Editing a nanobody against a WXG100 family protein

The target is a WXG100 family type VII secretion target from Micromonospora, possibly a single domain of it: MARNPYTTAIINNLGIDAANLRNLAETHGFDSPIGQCADMIQSTIWEMQSAERAANDAVNKIREAAEQQAGNLTGTAGTYDASWLTTYAQRANEANQKITAGIERLTTFKRLLDVLLTNA

The starting binder is a 121-residue nanobody: QVQLVESGGGLVQAGGSLRLSCAASGFTISDAWAHWYRQAPGKEREWVAAIFGFTGKTHYADSVKGRFTISRDNAKNTVYLQMNSLKPEDTAVYYCNVDEVLPDGGFVDYWGQGTQVTVSA

This is the structural model for those sequences.
């Protein structure tokens, strides 16, 4: 199963052929409008993959913190500290915002790429 | 099979330099996105730098801009991290990470085992 399934689904829903981006840049030139657009799409995908990994990590940390909190309530020795829960929720929200911004950029760049390829 | 092997870590005094290498096998590095991450003891892993596979564009975390340089040698299938003006806070295990785009549009990433960098005051 491919890593980052959410980013992959978005790419597919937008009709972005991620595996062909290099070929487009090589065929038309890396400094061409098509090549630069392919570069921007790939960079945006990378940013979304990074944000998706950060979101997944934050959610896992929230789950772990909740499990630890349950253990502390059973009277085990240790310091209760819920501040990490707030921190990880904020990180998850920030990652989701980056994913949302990435979708908007990919939509724009895909439109541009399609126009460039039609006029090439 | 895919392998990433980091090397070049070690002990260095503050202000010194090290060059890390990440040798890739089982795939072509120019078809992938390569990154360096680091993780200090008791801290979360943090992203350091990236090099974009087919254009060679580079990106850096603010904490290392101007001091670190990511590069690659496609003929050797290797990614490098040149670290200059090292500080004690750069002490960490450094990991090479590569994202590969699959023919179906999916992504798979690979991680090396890491190389220790220790910067003494």
């Amino acid at each position: 199963m491919a890593r980052n399934p959410y980013t992959t689904a978005i790419i597919n829903n937008l009709g972005i052929d991620a595996a062909n981006l290099r070929n487009l840049a090589e065929t038309h030139g890396f400094d061409s409008p098509i090549g630069q657009c392919a570069d921007m799409i790939q960079s945006t995908i990378w940013e979304m993959q990074s944000a998706e990994r950060a979101a997944n990590d934050a959610v896992n940390k929230i789950r772990e913190a909740a499990e630890q909190q349950a253990g502390n309530l059973t009277g085990t020795a240790g310091t209760y500290d819920a501040s990490w829960l707030t921190t990880y929720a904020q990180r998850a929200n920030e990652a989701n915002q980056k994913i949302t911004a990435g979708i908007e950029r990919l939509t724009t760049f895909k439109r541009l790429l399609d126009v460039l390829l039609t006029n090439a | 099979q895919v392998q990433l092997v980091e090397s070049g870590g070690g002990l260095v005094q503050a202000g010194g330099s090290l060059r890390l290498s990440c040798a890739a096998s089982g795939f072509t590095i120019s078809d992938a996105w390569a990154h360096w991450y680091r993780q200090a003891p008791g801290k979360e892993r943090e992203w350091v730098a990236a090099i974009f596979g087919f254009t060679g564009k580079t990106h850096y975390a603010d904490s290392v801009k101007g001091r670190f340089t990511i590069s690659r040698d496609n003929a050797k299938n290797t990614v490098y991290l040149q670290m200059n003006s090292l500080k004690p806070e750069d002490t960490a295990v450094y990991y090479c990470n590569v994202d590969e785009v699959l023919p179906d549009g999916g992504f798979v990433d690979y991680w090396g085992q890491g190389t220790q960098v220790t910067v003494s005051a």

The site is mostly helical, with a few loop residues. Numbering runs sequentially along each chain, without an antibody scheme. The structures and the effect of every edit are inferred from computer predictions, not measured. Each variant is compared with the reference, the best design so far. Initially that is the starting nanobody, which cannot be placed reliably on the target, so its contacts are unknown.

F52D/G53P puts a charge and a rigid proline into the binder's CDR2. Is predicted binding better afterwards, or not? Not. It's worse. The placement stays uncertain, leaving no contacts to explain why.

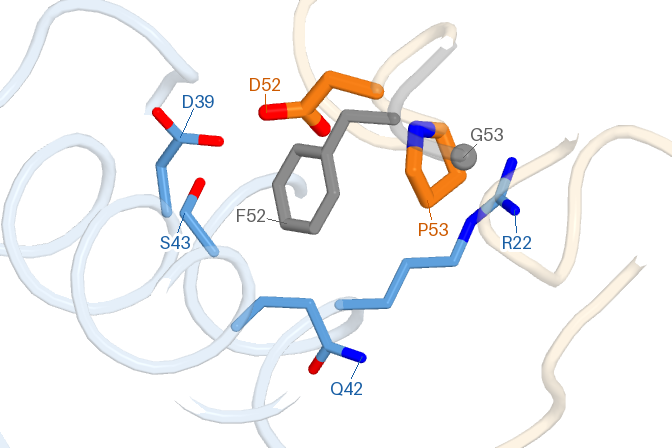
F52D/G53P with target R22, D39, Q42 and S43; old side chains are gray, new ones orange and target residues blue. These views use one predicted model apiece and draw its polar contacts as dashes; the text follows the consensus of the predictions, so the two can differ.

F52Y/L102I/D104Y/F107L adds a hydroxyl in CDR2 and reworks CDR3. Would this variant be a stronger or a weaker candidate? Weaker, the prediction suggests. It too has no dependable position on the target.

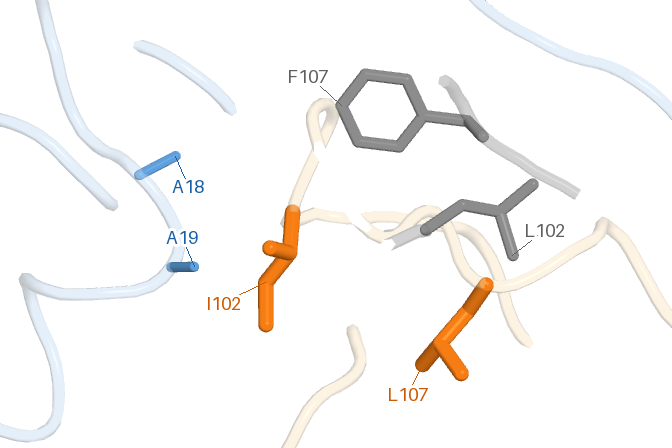
F107L and L102I with target A18 and A19, the old binder overlaid on the new pose.

F54Y/D99Y/F107Y/D109L introduces tyrosines and removes two acids from CDR3. Does it match the reference in predicted binding? No, it falls short, and again no clear interface emerges.

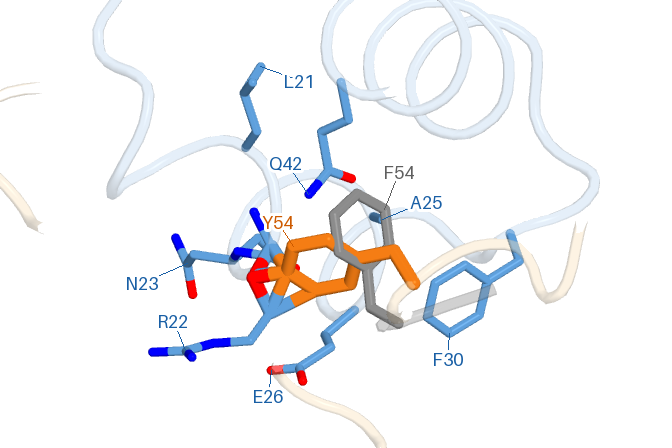
F54Y with target L21, R22, E26, F30 and Q42.

F52L/F54Y/L102Y/D109W changes CDR2 and adds aromatic bulk to CDR3. Would it bind more weakly than the reference, or more strongly? More weakly, by prediction. With neither design settled on the target, the cause is unclear.

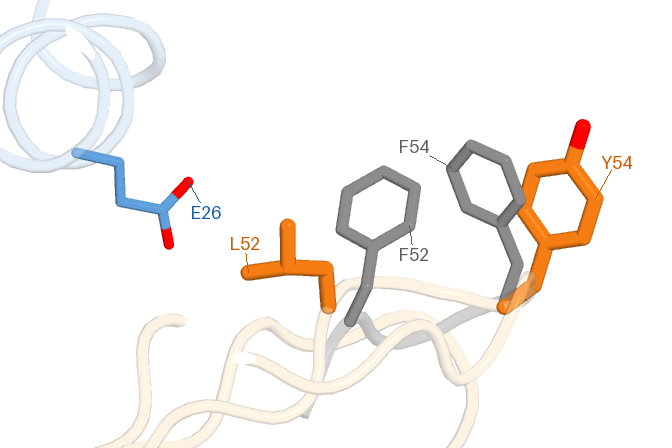
F54Y and F52L with target E26, the old binder overlaid on the new pose.

W33Y/E100K shrinks an aromatic in CDR1 and reverses a charge in CDR3. Does that weaken or strengthen the modelled grip? It strengthens it, and this variant becomes the reference. A credible complex appears, in which binder Y33 rests against target Q42 and W46 and hydrogen bonds to the Q42 backbone. Binder K100 makes no consistent contact. Tyrosine's smaller ring and hydroxyl plausibly suit this spot, though the charge reversal could also help indirectly.

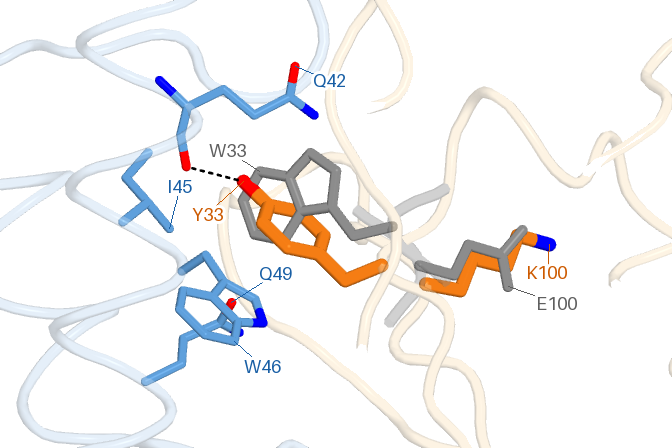
W33Y/E100K with target Q42, I45, W46 and Q49.

S30Y/Y33R replaces that tyrosine along with binder S30, which hydrogen bonds to target R22 through both side chain and backbone. How does it stack up against the reference on predicted binding? Behind it. The pose becomes uncertain, perhaps because the edits give up both a small polar partner for target R22 and a ring beside target W46.

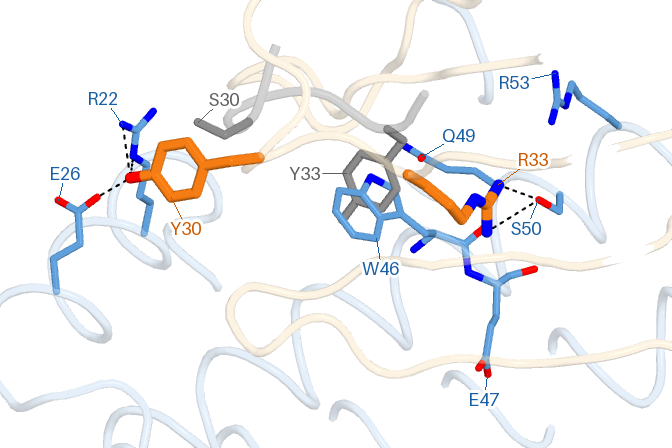
Y33R and S30Y with target R22, W46, E47 and Q49.

F52N/F54R/V101I/F107L alters four hydrophobic binder residues. F52 lies against target Q42, S43 and W46, and F54 against target L21, R22, A25, A38 and Q42. In CDR3, V101 meets target A18 and A19, while F107 meets target I45 and Q49. Is predicted binding better, or not? Better, by a wide margin, and all four edits enter the reference.

The pose shifts. Binder N52 hydrogen bonds to target S43 while staying against W46. Binder R54 lies on target F30 and forms a salt bridge with D39, despite sitting near the like-charged R22. Binder I101 reaches target A18, I45 and W46, and L107 nestles among target N4, T7, I11, I45 and Q49.

Elsewhere, binder Y33 trades its packing on target Q42 for E47, N97 hydrogen bonds to target R53, and D99 settles against target Q49. Binder S30 loses its backbone bond to target R22, and binder H35 leaves target W46. The gain probably comes from giving polar target residues polar partners while aliphatic side chains fit against the helices. No edit can claim it alone, and F107L has already appeared in a losing combination.

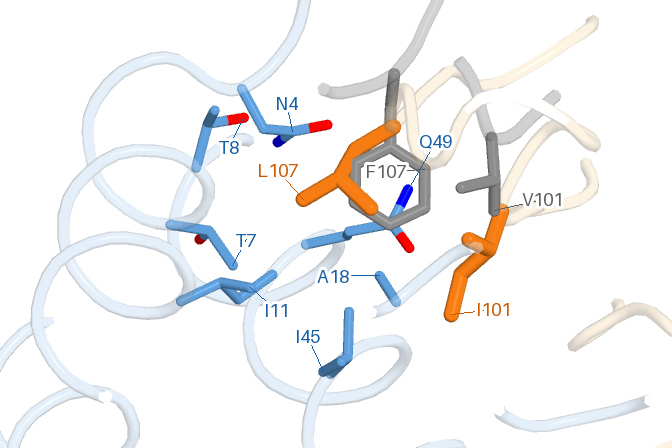
F107L and V101I with target N4, T7, I11, A18, I45 and Q49.

N97Q/D99P/L107I/D109E reshapes that leucine and the binder residues around target R53. N97 hydrogen bonds to it, D99 and D109 form salt bridges with it, and D109 also pairs with target R3. Would this be a stronger or a weaker candidate? Much weaker, it seems from the prediction, with no trustworthy pose. Proline removes a charge and constrains the backbone, while the milder edits change reach or branching. Any of these could upset a closely fitted CDR3.

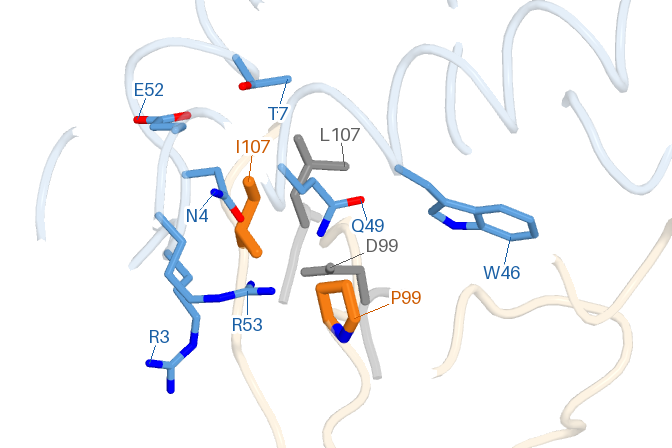
L107I and D99P with target R3, N4, T7, Q49 and R53, the variant overlaid on the reference pose.

S30F/Y33Q/R54F/D109N removes binder R54's link to target D39 and binder D109's links to target R3 and R53. It also replaces binder Y33, against target W46 and E47, and S30, which only grazes target R22 and W46. Is predicted binding preserved? No, it's reduced, though the complex remains well defined. Both new phenylalanines lean on target R22, and binder D31 loses its salt bridge there. Binder Q33 keeps only target W46, while N109 rests on target R53 and makes a backbone hydrogen bond with target A2. The new contacts apparently fail to make up for the lost charge pairs.

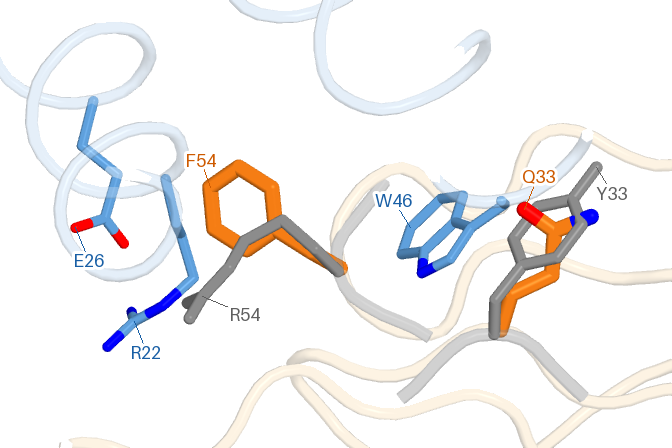
R54F and Y33Q with target R22, E26 and W46, the old binder overlaid on the new pose.

Y33W/L107F restores two starting residues, one beside target W46 and E47, the other in the patch around target I11 and I45. Would it bind more weakly or more strongly? Far more weakly, the prediction says, and the placement turns unreliable. The larger rings may not fit this pose, although their separate effects are unknown.

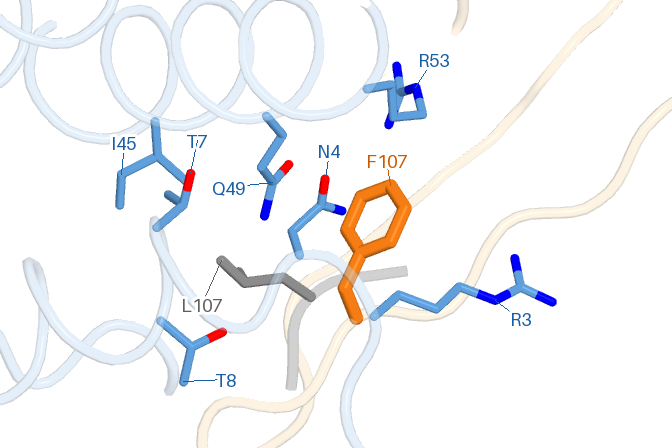
L107F with target N4, T7, T8, I45 and Q49.

A32F/N52L enlarges binder A32, which just brushes target W46, and replaces N52, the hydrogen-bond partner of target S43. Does this weaken or strengthen the modelled grip? It weakens it greatly, leaving no convincing complex. Leucine's side chain cannot make that bond, and phenylalanine may crowd the neighbouring loops.

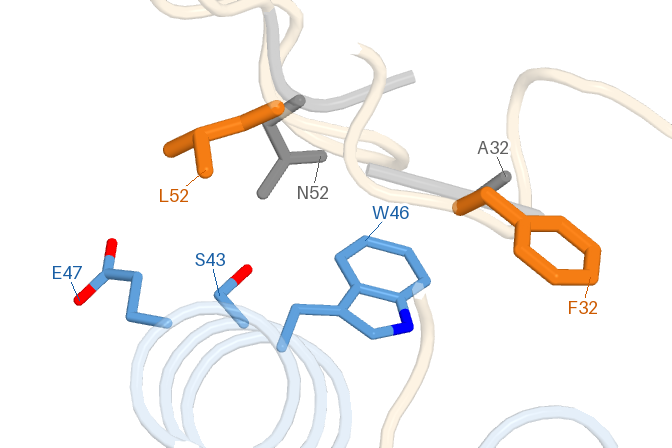
N52L and A32F with target S43, W46 and E47, the variant overlaid on the reference pose.

R54F/K100D removes two positive charges from the binder. R54 pairs with target D39, while K100 now hydrogen bonds through its backbone to target Q49. How does this variant stack up on predicted binding? Far behind, with its position in doubt. Losing the salt bridge is a likely cost, but the earlier variant containing R54F kept a defined pose, so the acid at binder position 100 may contribute too.

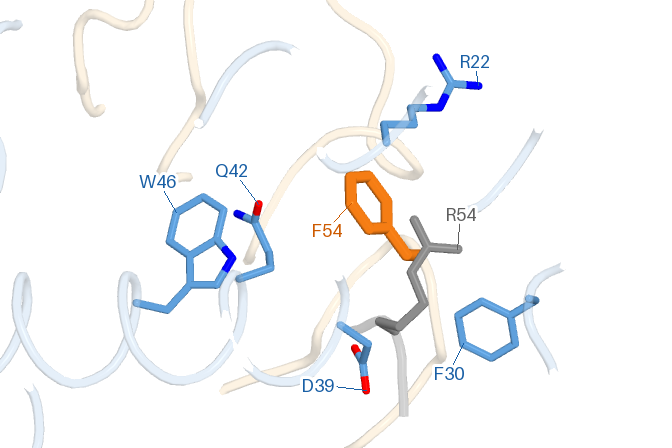
R54F with target R22, F30, D39, Q42 and W46.

S30N/Y33S/N52S/N97D changes the lightly engaged binder S30, shortens Y33 and N52 beside target W46, and puts a charge on N97, a partner of target R53. Is predicted binding better, or not? Not. It's much worse, and the nanobody no longer settles in place. The serines probably leave target W46 poorly covered, and an extra acid facing target R53 does not rescue the combination.

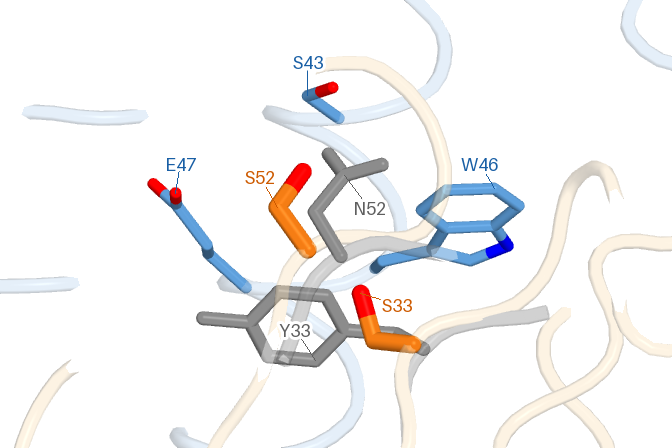
Y33S and N52S with target S43, W46 and E47, the variant overlaid on the reference pose.

D31N/T55S/P103D/V108A removes one acid and adds another. Binder D31 forms a salt bridge with target R22, T55 has no regular contact, P103 skims target A19, and V108 bonds through its backbone to target Q49. Would this be a stronger or a weaker candidate? Stronger, in the prediction, and it becomes the reference.

Binder D103 takes over the salt bridge to target R22, while N31 only brushes target R22 and W46. Binder S55 stays clear of the target, and A108 keeps the backbone bond. Binder R54 no longer sits close to target R22, and D109 stops resting on target R53. Engaging target R22 from CDR3 may ease repulsion between the arginines, though no variant isolates that effect.

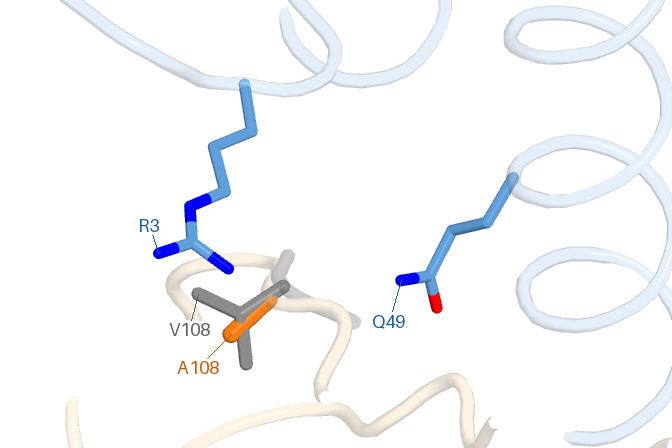
V108A with target R3 and Q49.

S30Y/A32T/Y33H/I101L changes binder residues clustered around target W46. S30 and A32 touch it lightly, Y33 lies against it and target E47, and I101 spans target A18, Q42, I45 and W46. Is predicted binding preserved? No, it's sharply reduced, and the pose is uncertain. Added bulk in CDR1, a smaller ring and different branching could each spoil the fit.

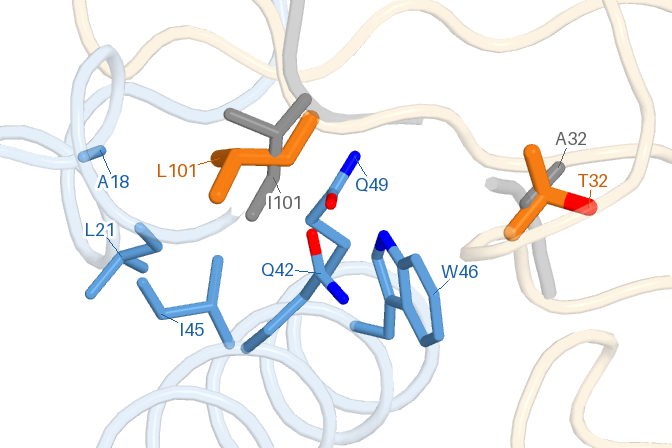
I101L and A32T with target A18, Q42, I45 and W46, the variant overlaid on the reference pose.

K57R/G106S changes two binder residues with no lasting target contact. Would it bind more weakly or more strongly? Far more weakly, as predicted, with no reliable placement. The contacts don't explain this. Glycine may permit a bend that CDR3 needs, but K57R cannot be ruled out.

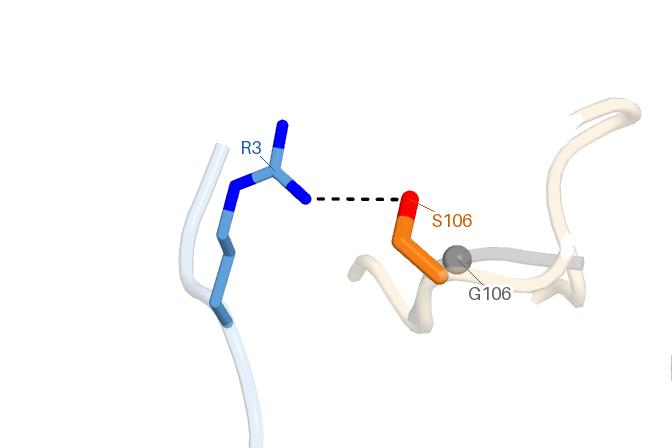
G106S with target R3.

The best design overall carries W33Y/E100K, F52N/F54R/V101I/F107L and D31N/T55S/P103D/V108A. It has a confidently modelled interface and is predicted to bind far better than the start.

Its sequence is: QVQLVESGGGLVQAGGSLRLSCAASGFTISNAYAHWYRQAPGKEREWVAAINGRSGKTHYADSVKGRFTISRDNAKNTVYLQMNSLKPEDTAVYYCNVDKILDDGGLADYWGQGTQVTVSA

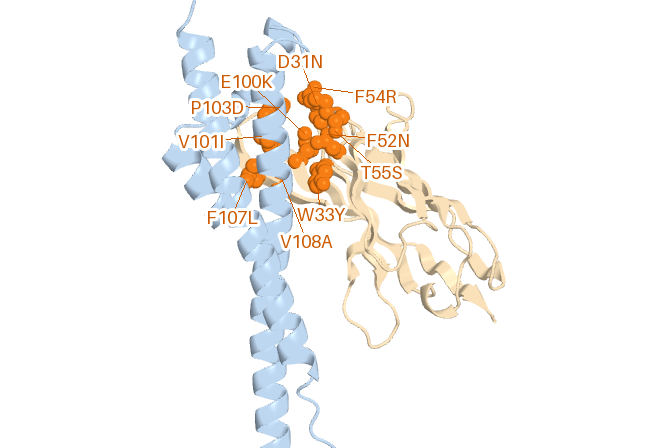
The final complex, with the target pale blue, the binder pale orange and side chains that differ from the start as orange spheres.

For this target, the predictions favor a snug fit around W46 and I45, ringed by complementary charges. On the binder, that means tyrosine at 33 against target W46 and E47, asparagine at 52 for target S43, and aliphatic I101 and L107 against the helices. The backbone at binder positions 100 and 108 holds target Q49.

Around that centre, they favor binder R54 opposite target D39, D103 opposite target R22, D109 opposite target R3, and D99 with N97 opposite target R53. The binder's unedited framework residue E44 also pairs with target R91 and rests against target K61 and Y88.

The predictions weigh against larger side chains at binder positions 30 and 32, replacing Y33, returning to phenylalanine at 54 or 107, and stripping the CDR3 acids that meet target arginines. Even conservative edits away from the contacts deserve caution. Because every variant combines edits, these preferences are firmer as a pattern than for any single position.